Target, arsenate reductase from Actinomycetes: MDSLLTTDACTLPTTDRPLRLAEFDDLFETSVHQAEFAGDLVRLQLTGEVGLEARVRDLAERESACCSFFTFELTGDDEHLTLDISVLPQHRDLLDDLAARARRLSA

Starting nanobody: QLQLVESGGGLVQAGGSMRLSCAASGFTNIESMGWHRQAPGKQRELVAKIKINVRRYDDSVKGRFTISRDNTKNTVYLQMNSLKVEDTAVYYCAAEDASYDDDDPYWGQGTQVTVSS

Here is the predicted structure of the unmutated complex.
Amino acid sequence: MDSLLTTDACTLPTTDRPLRLAEFDDLFETSVHQAEFAGDLVRLQLTGEVGLEARVRDLAERESACCSFFTFELTGDDEHLTLDISVLPQHRDLLDDLAARARRLSA
Amino acid sequence: QLQLVESGGGLVQAGGSMRLSCAASGFTNIESMGWHRQAPGKQRELVAKIKINVRRYDDSVKGRFTISRDNTKNTVYLQMNSLKVEDTAVYYCAAEDASYDDDDPYWGQGTQVTVSS
Repeated sequence: MDSLLTTDACTLPTTDRPLRLAEFDDLFETSVHQAEFAGDLVRLQLTGEVGLEARVRDLAERESACCSFFTFELTGDDEHLTLDISVLPQHRDLLDDLAARARRLSA
Repeated sequence: QLQLVESGGGLVQAGGSMRLSCAASGFTNIESMGWHRQAPGKQRELVAKIKINVRRYDDSVKGRFTISRDNTKNTVYLQMNSLKVEDTAVYYCAAEDASYDDDDPYWGQGTQVTVSS
């Protein structure tokens, strides 16, 4: 079970949540080469093909539109992109679950 | 009439702080707001942009500048800390509105920020 699939804090229909998580998983598998984890912050270093910044930005924007518990900060470009993901303390479990996926899939 | 009105610019010493504001009026559905800057002899470049809970920063300002937005006032802010001489530029507010099928942002008049050593 993954809190990202079951949380009440997100307005994304439950049938769509596995698809959204698959987008994050693909990102973690294909583009993340370093991940740092500190309490309420996950910092990901990404590199990839042309268009990576726009793709990550679009994913973050779609996630934030339906699920307001994450805050996303992007810095850099397609060659060296940093994505910071943070939460308020009451949503720490959601970030922990996302971080576990990122750690497992980027390795 | 669509308007973006910047305020808060001026002269500040290196290491200092300054806060810019930009109030939007006449817009119907602002999707994103942001700040760009242009130093003499250089092209205008993105500084920071905010859309929903997603913030985008140029590498040169990450950790020093913070963008925020008050949707009830259609106002965007740029908190600039640890200012450096190279931050000297005219800062322009930008807004994108979903009600118009135009990819070009709307621009404010700009406000001068001068960082002295």

The binder's CDR2 pairs backbone to backbone with a target strand at Phe72 and Leu74, and leans on a target helix at Glu61, Ser64 and Ala65. Numbering is sequential along each chain, not by an antibody scheme. All structures and changes in binding are computed, not measured. Each candidate mutates the reference, the best binder so far.

## Candidate 1

Ile52 rests on target Ser64 and Ala65, while Glu96 in CDR3 makes no lasting target contact. What does Ile52Leu + Glu96Ile do?

Prediction: Computed binding goes down. Leucine keeps the same partners, Ile96 stays unengaged, and binder Lys49 nears the like-charged target Arg57. Neither mutation can be singled out.

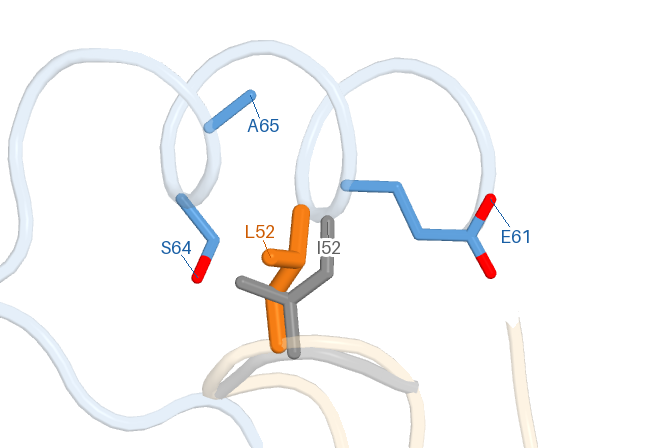
Ile52Leu, old side chain gray and new orange, with target Glu61, Ser64 and Ala65 in blue. These views use one predicted model apiece and draw its polar contacts as dashes; a bond that most other predictions lack is treated as absent in the text.

## Candidate 2

Asn53 hydrogen-bonds to the target backbone at Ser68 and Phe70, and Asp58 grazes target Thr75. How does Asn53Asp + Asp58Leu fare?

Prediction: It is expected to hurt greatly, and no reliable complex emerges. Aspartate lacks asparagine's hydrogen-bond donor, which backbone carbonyls here probably need.

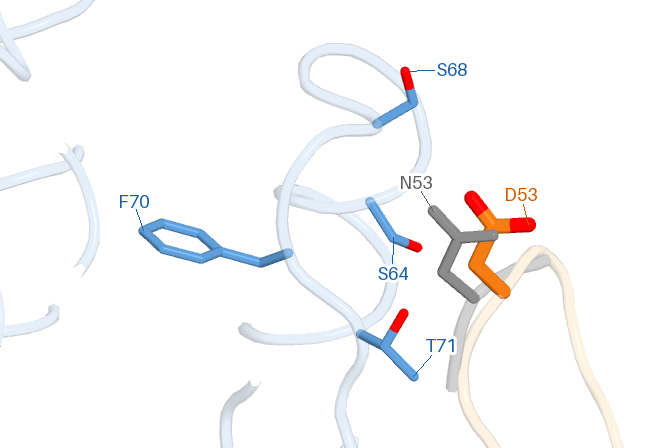
Asn53Asp, overlaid on the reference pose, with target Ser64, Ser68 and Phe70.

## Candidate 3

Arg56 forms a salt bridge with target Glu53 and touches Leu74 and Gly76; binder Asp58 skims target Thr75. What about Arg56Tyr + Asp58Ile?

Prediction: The pair is predicted to boost binding and becomes the reference. Tyr56 keeps those neighbors without the salt bridge, and Ile58 remains peripheral. Binder Tyr57 gains a backbone bond to target Gly76, so longer strand pairing may contribute.

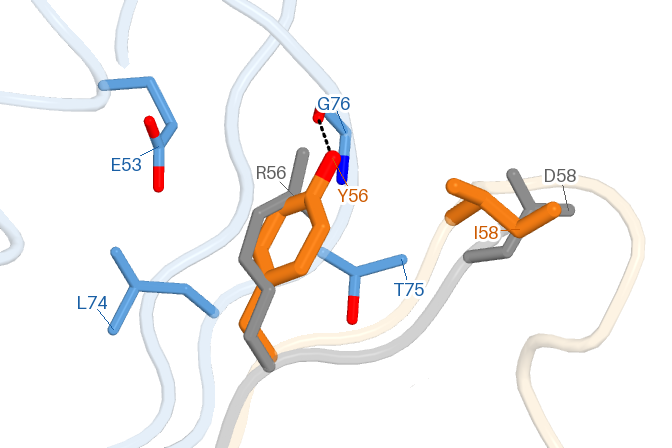
Arg56Tyr + Asp58Ile with target Glu53, Leu74, Thr75 and Gly76.

## Candidate 4

Ile52 lies against the target helix, and Arg55 forms a salt bridge with target Glu73. What follows from Ile52Thr + Arg55Trp?

Prediction: This is expected to hurt. Thr52 hydrogen-bonds to target Ser64 and Trp55 covers target Thr71 and Glu73, apparently too little to repay the lost helix packing and charge pairing.

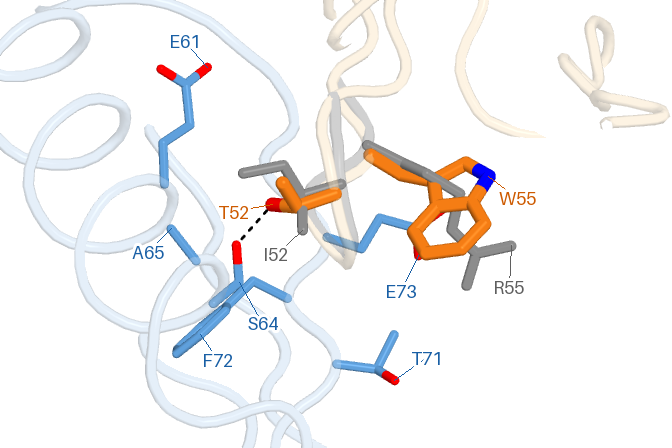
Ile52Thr + Arg55Trp with target Ser64, Ala65, Thr71 and Glu73.

## Candidate 5

Ser32 in CDR1 has no stable target contact; Tyr57 lies on target Glu73 and pairs with Leu74 and Gly76. How does Ser32Gly + Tyr57Ile compare?

Prediction: Computed binding goes up, and both mutations carry forward. Ile57 still touches Glu73, its backbone bonds to target Thr75, and binder Lys62 gains a salt bridge to Glu73. The smaller side chain may give that lysine room, though Gly32 could also contribute.

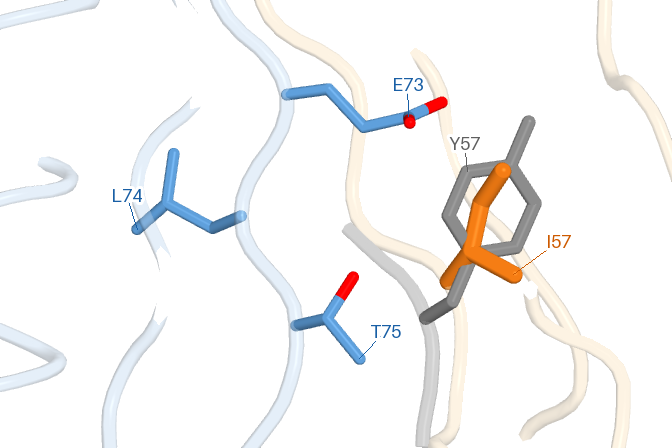
Tyr57Ile with target Glu73, Leu74 and Thr75.

## Candidate 6

Asn53 bonds to target Ser64, Ser68 and Phe72, while Ile57 sits on target Glu73. What does Asn53Pro + Ile57Leu do?

Prediction: Computed binding goes down sharply, leaving no dependable pose. Proline has no backbone NH or side-chain donor, which plausibly disrupts the bonding, although Leu57 is not tested alone.

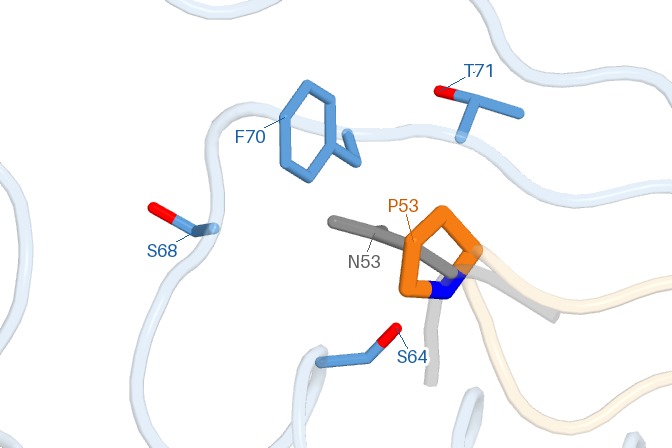
Asn53Pro with target Ser64, Ser68 and Phe70.

## Candidate 7

Ile52 meets target Ser64 and Ala65, and Asn53 reaches the backbone of target Ser68. What about Ile52Val + Asn53Val?

Prediction: The pair is predicted to diminish binding severely, with no convincing placement. Valine's inability to replace asparagine's side-chain hydrogen bond is a likely cause.

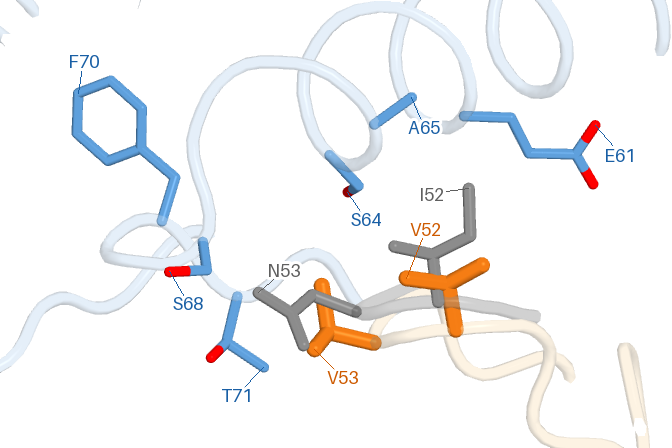
Ile52Val + Asn53Val with target Ser64, Ala65 and Ser68.

## Candidate 8

Arg55 lies along target Glu73, its backbone paired with Phe72 and Leu74. Does Arg55Lys matter?

Prediction: Computed binding is about unchanged, and arginine stays. Lysine keeps these contacts and adds target Thr71. Either flexible cation seems to suit the neighboring glutamate.

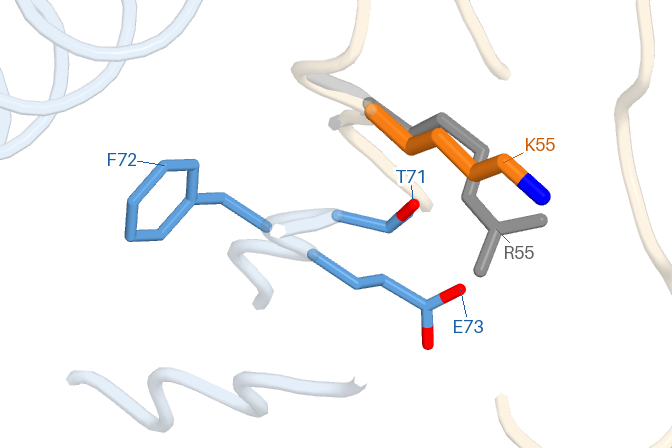
Arg55Lys with target Thr71, Phe72 and Glu73.

## Candidate 9

Asn53 links target Ser64, Ser68 and Phe72 through hydrogen bonds. How does Asn53Arg fare?

Prediction: Little change is expected, so the reference stands. Arginine bonds to the target backbone at Ser64, Cys67 and Phe70 and preserves the Phe72 pairing. Its donors apparently substitute for asparagine's.

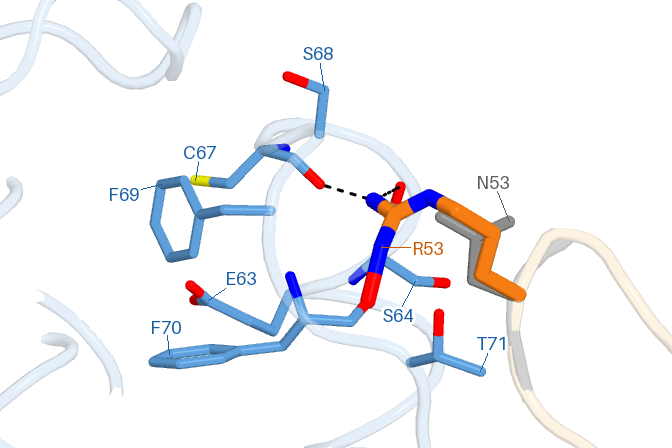
Asn53Arg with target Ser64, Cys67, Ser68 and Phe70.

## Candidate 10

Asn53 holds the target loop at Ser68, and Ile57 touches target Glu73. What follows from Asn53Ser + Ile57Trp?

Prediction: It is expected to hurt badly, and no trustworthy complex forms. Serine may be too short to reach the loop, or tryptophan too bulky beside the strand.

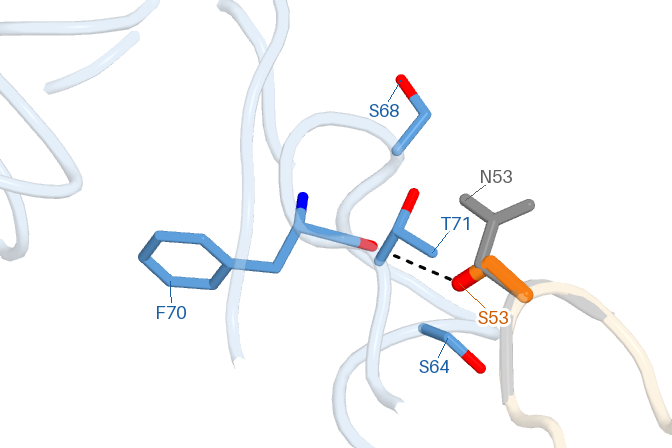
Asn53Ser with target Ser64, Ser68 and Phe70.

## Candidate 11

Ile52 still rests on target Ser64 and Ala65. What does Ile52Leu do alone?

Prediction: It is expected to help and joins the reference. Leucine touches the same residues, perhaps with a better fit, and binder Tyr56 gains contact with target Thr75. Candidate 1's loss may therefore reflect Glu96Ile or the earlier background.

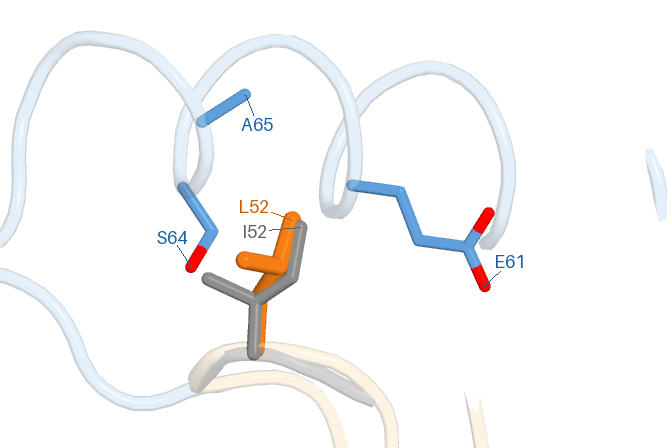
Ile52Leu with target Glu61, Ser64 and Ala65.

## Candidate 12

Arg55 runs beside target Glu73. How does Arg55Tyr compare?

Prediction: Computed binding goes down. Tyrosine keeps the backbone pairing and covers target Thr71 and Glu73, but binder Tyr56 loses its contacts with target Thr75 and Gly76 while gaining others on the helix. Removing the positive charge near Glu73 is a likely cost.

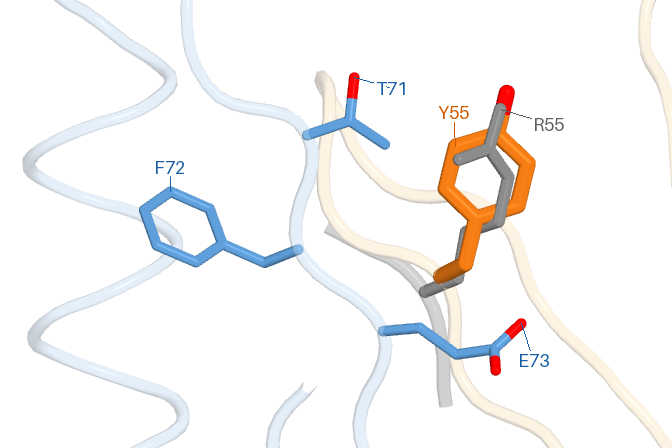
Arg55Tyr with target Thr71, Phe72 and Glu73.

## Candidate 13

Arg55 and Ile57 both touch target Glu73. What about Arg55His + Ile57Val?

Prediction: The pair is predicted to diminish binding. Both positions keep their contacts, which leaves the loss unexplained, though mostly neutral histidine may attract the glutamate less.

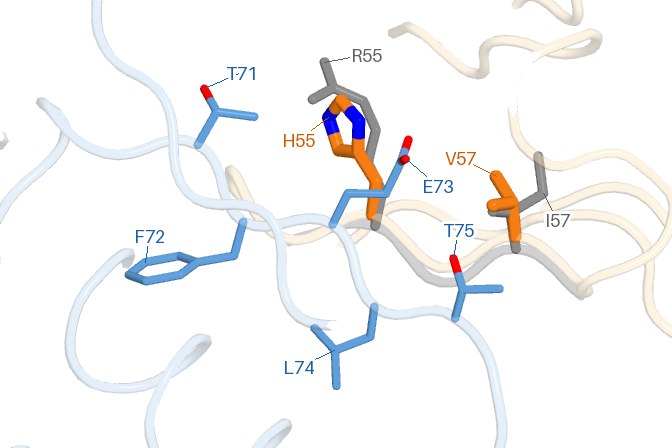
Arg55His + Ile57Val with target Phe72, Glu73 and Leu74.

## Candidate 14

Lys51 forms a salt bridge with target Glu61, and Leu52 meets target Ser64 and Ala65. What does Lys51Ser + Leu52Ile do?

Prediction: Computed binding goes down steeply. Ser51 touches Glu61 without a charge, and Ile52 keeps the helix contacts. Undoing candidate 11 probably explains part of the drop, and the missing salt bridge the rest.

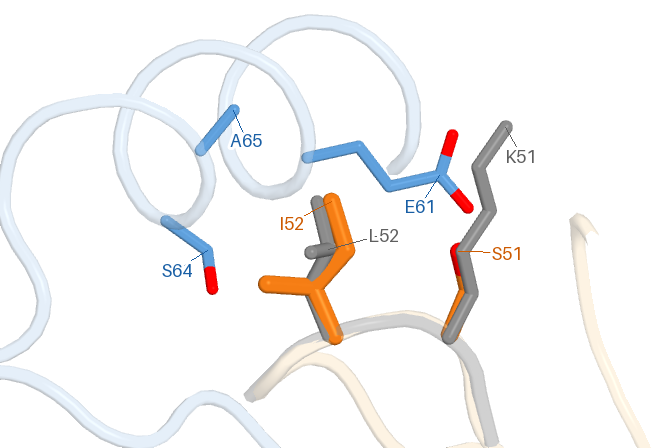
Lys51Ser + Leu52Ile with target Glu61, Ser64 and Ala65.

## Candidate 15

Leu52 sits on the target helix and Ile57 on target Glu73. How does Leu52Val + Ile57Tyr fare?

Prediction: This is expected to hurt. Val52 adds contact with target Glu61 and Tyr57 regains its bond to target Gly76, but binder Asn53 loses target Phe70 and binder Arg55 loses Glu73. Those losses may outweigh the gains.

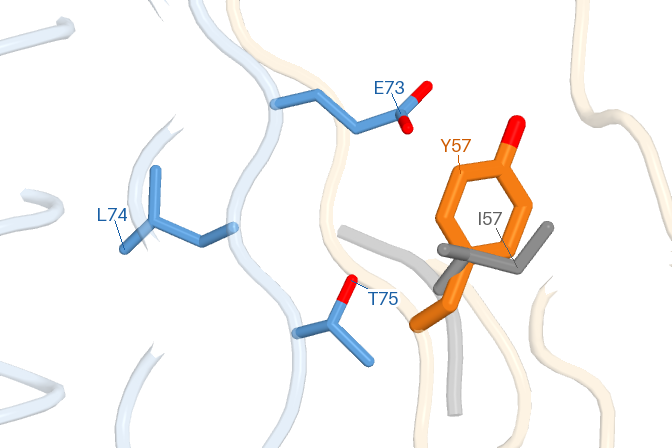
Ile57Tyr with target Glu73, Leu74 and Thr75.

## Candidate 16

Asn53 bonds to the target backbone at Ser68 and Phe70, and Arg55 contacts target Glu73. What follows from Asn53Leu + Arg55Trp?

Prediction: Computed binding goes far down, with no credible pose. Losing the loop hydrogen bonds and a positive charge together is a plausible reason.

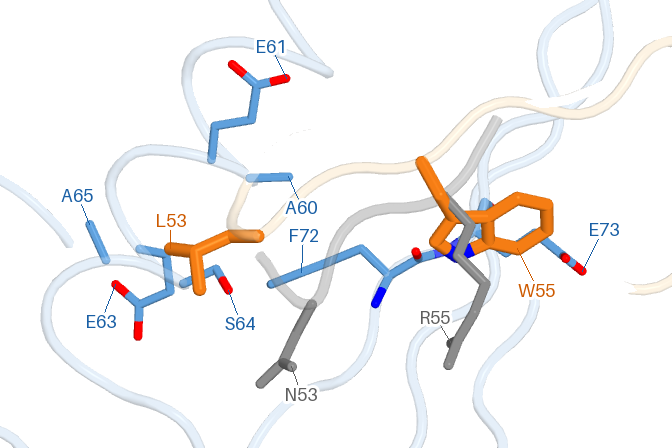
Asn53Leu + Arg55Trp, overlaid on the reference pose, with target Ser64, Phe72 and Glu73.

## What this target wants

The best design is candidate 11: QLQLVESGGGLVQAGGSMRLSCAASGFTNIEGMGWHRQAPGKQRELVAKIKLNVRYIIDSVKGRFTISRDNTKNTVYLQMNSLKVEDTAVYYCAAEDASYDDDDPYWGQGTQVTVSS

It carries Ser32Gly + Ile52Leu + Arg56Tyr + Tyr57Ile + Asp58Ile and is predicted to bind far better than the start, with a confidently modelled interface.

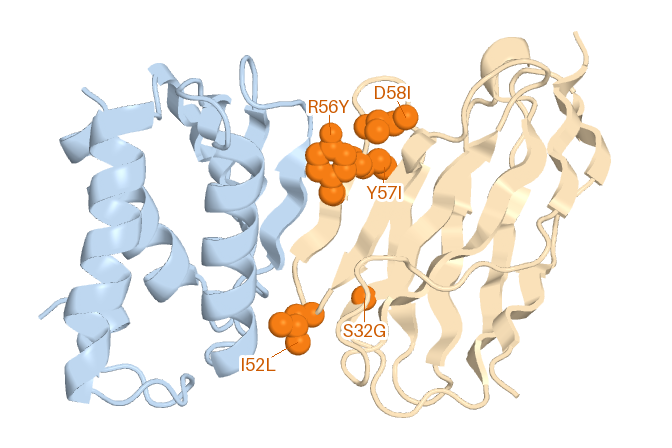
The final complex, target pale blue and binder pale orange, with mutated side chains as orange spheres.

The predictions favor a CDR2 that pairs with the target strand through the backbones of binder positions 53, 55 and 57. Against the helix, they favor Lys51 opposite target Glu61 and leucine at 52, with the unvaried Val54 packing alongside. Position 53 appears to need a hydrogen-bond donor that reaches the target loop, either asparagine or arginine. Position 55 prefers arginine or lysine beside target Glu73. Binder Tyr56 and Ile57 suit the strand, although each arrives with a second mutation, and framework Lys62 adds salt bridges to target Glu73 and Asp84.

The predictions disfavor losing the charge at 51 and placing aromatic rings at 55. Aspartate, proline, valine, serine and leucine at 53 look especially risky: each is tried only in a pair, but every such pair loses a reliable pose.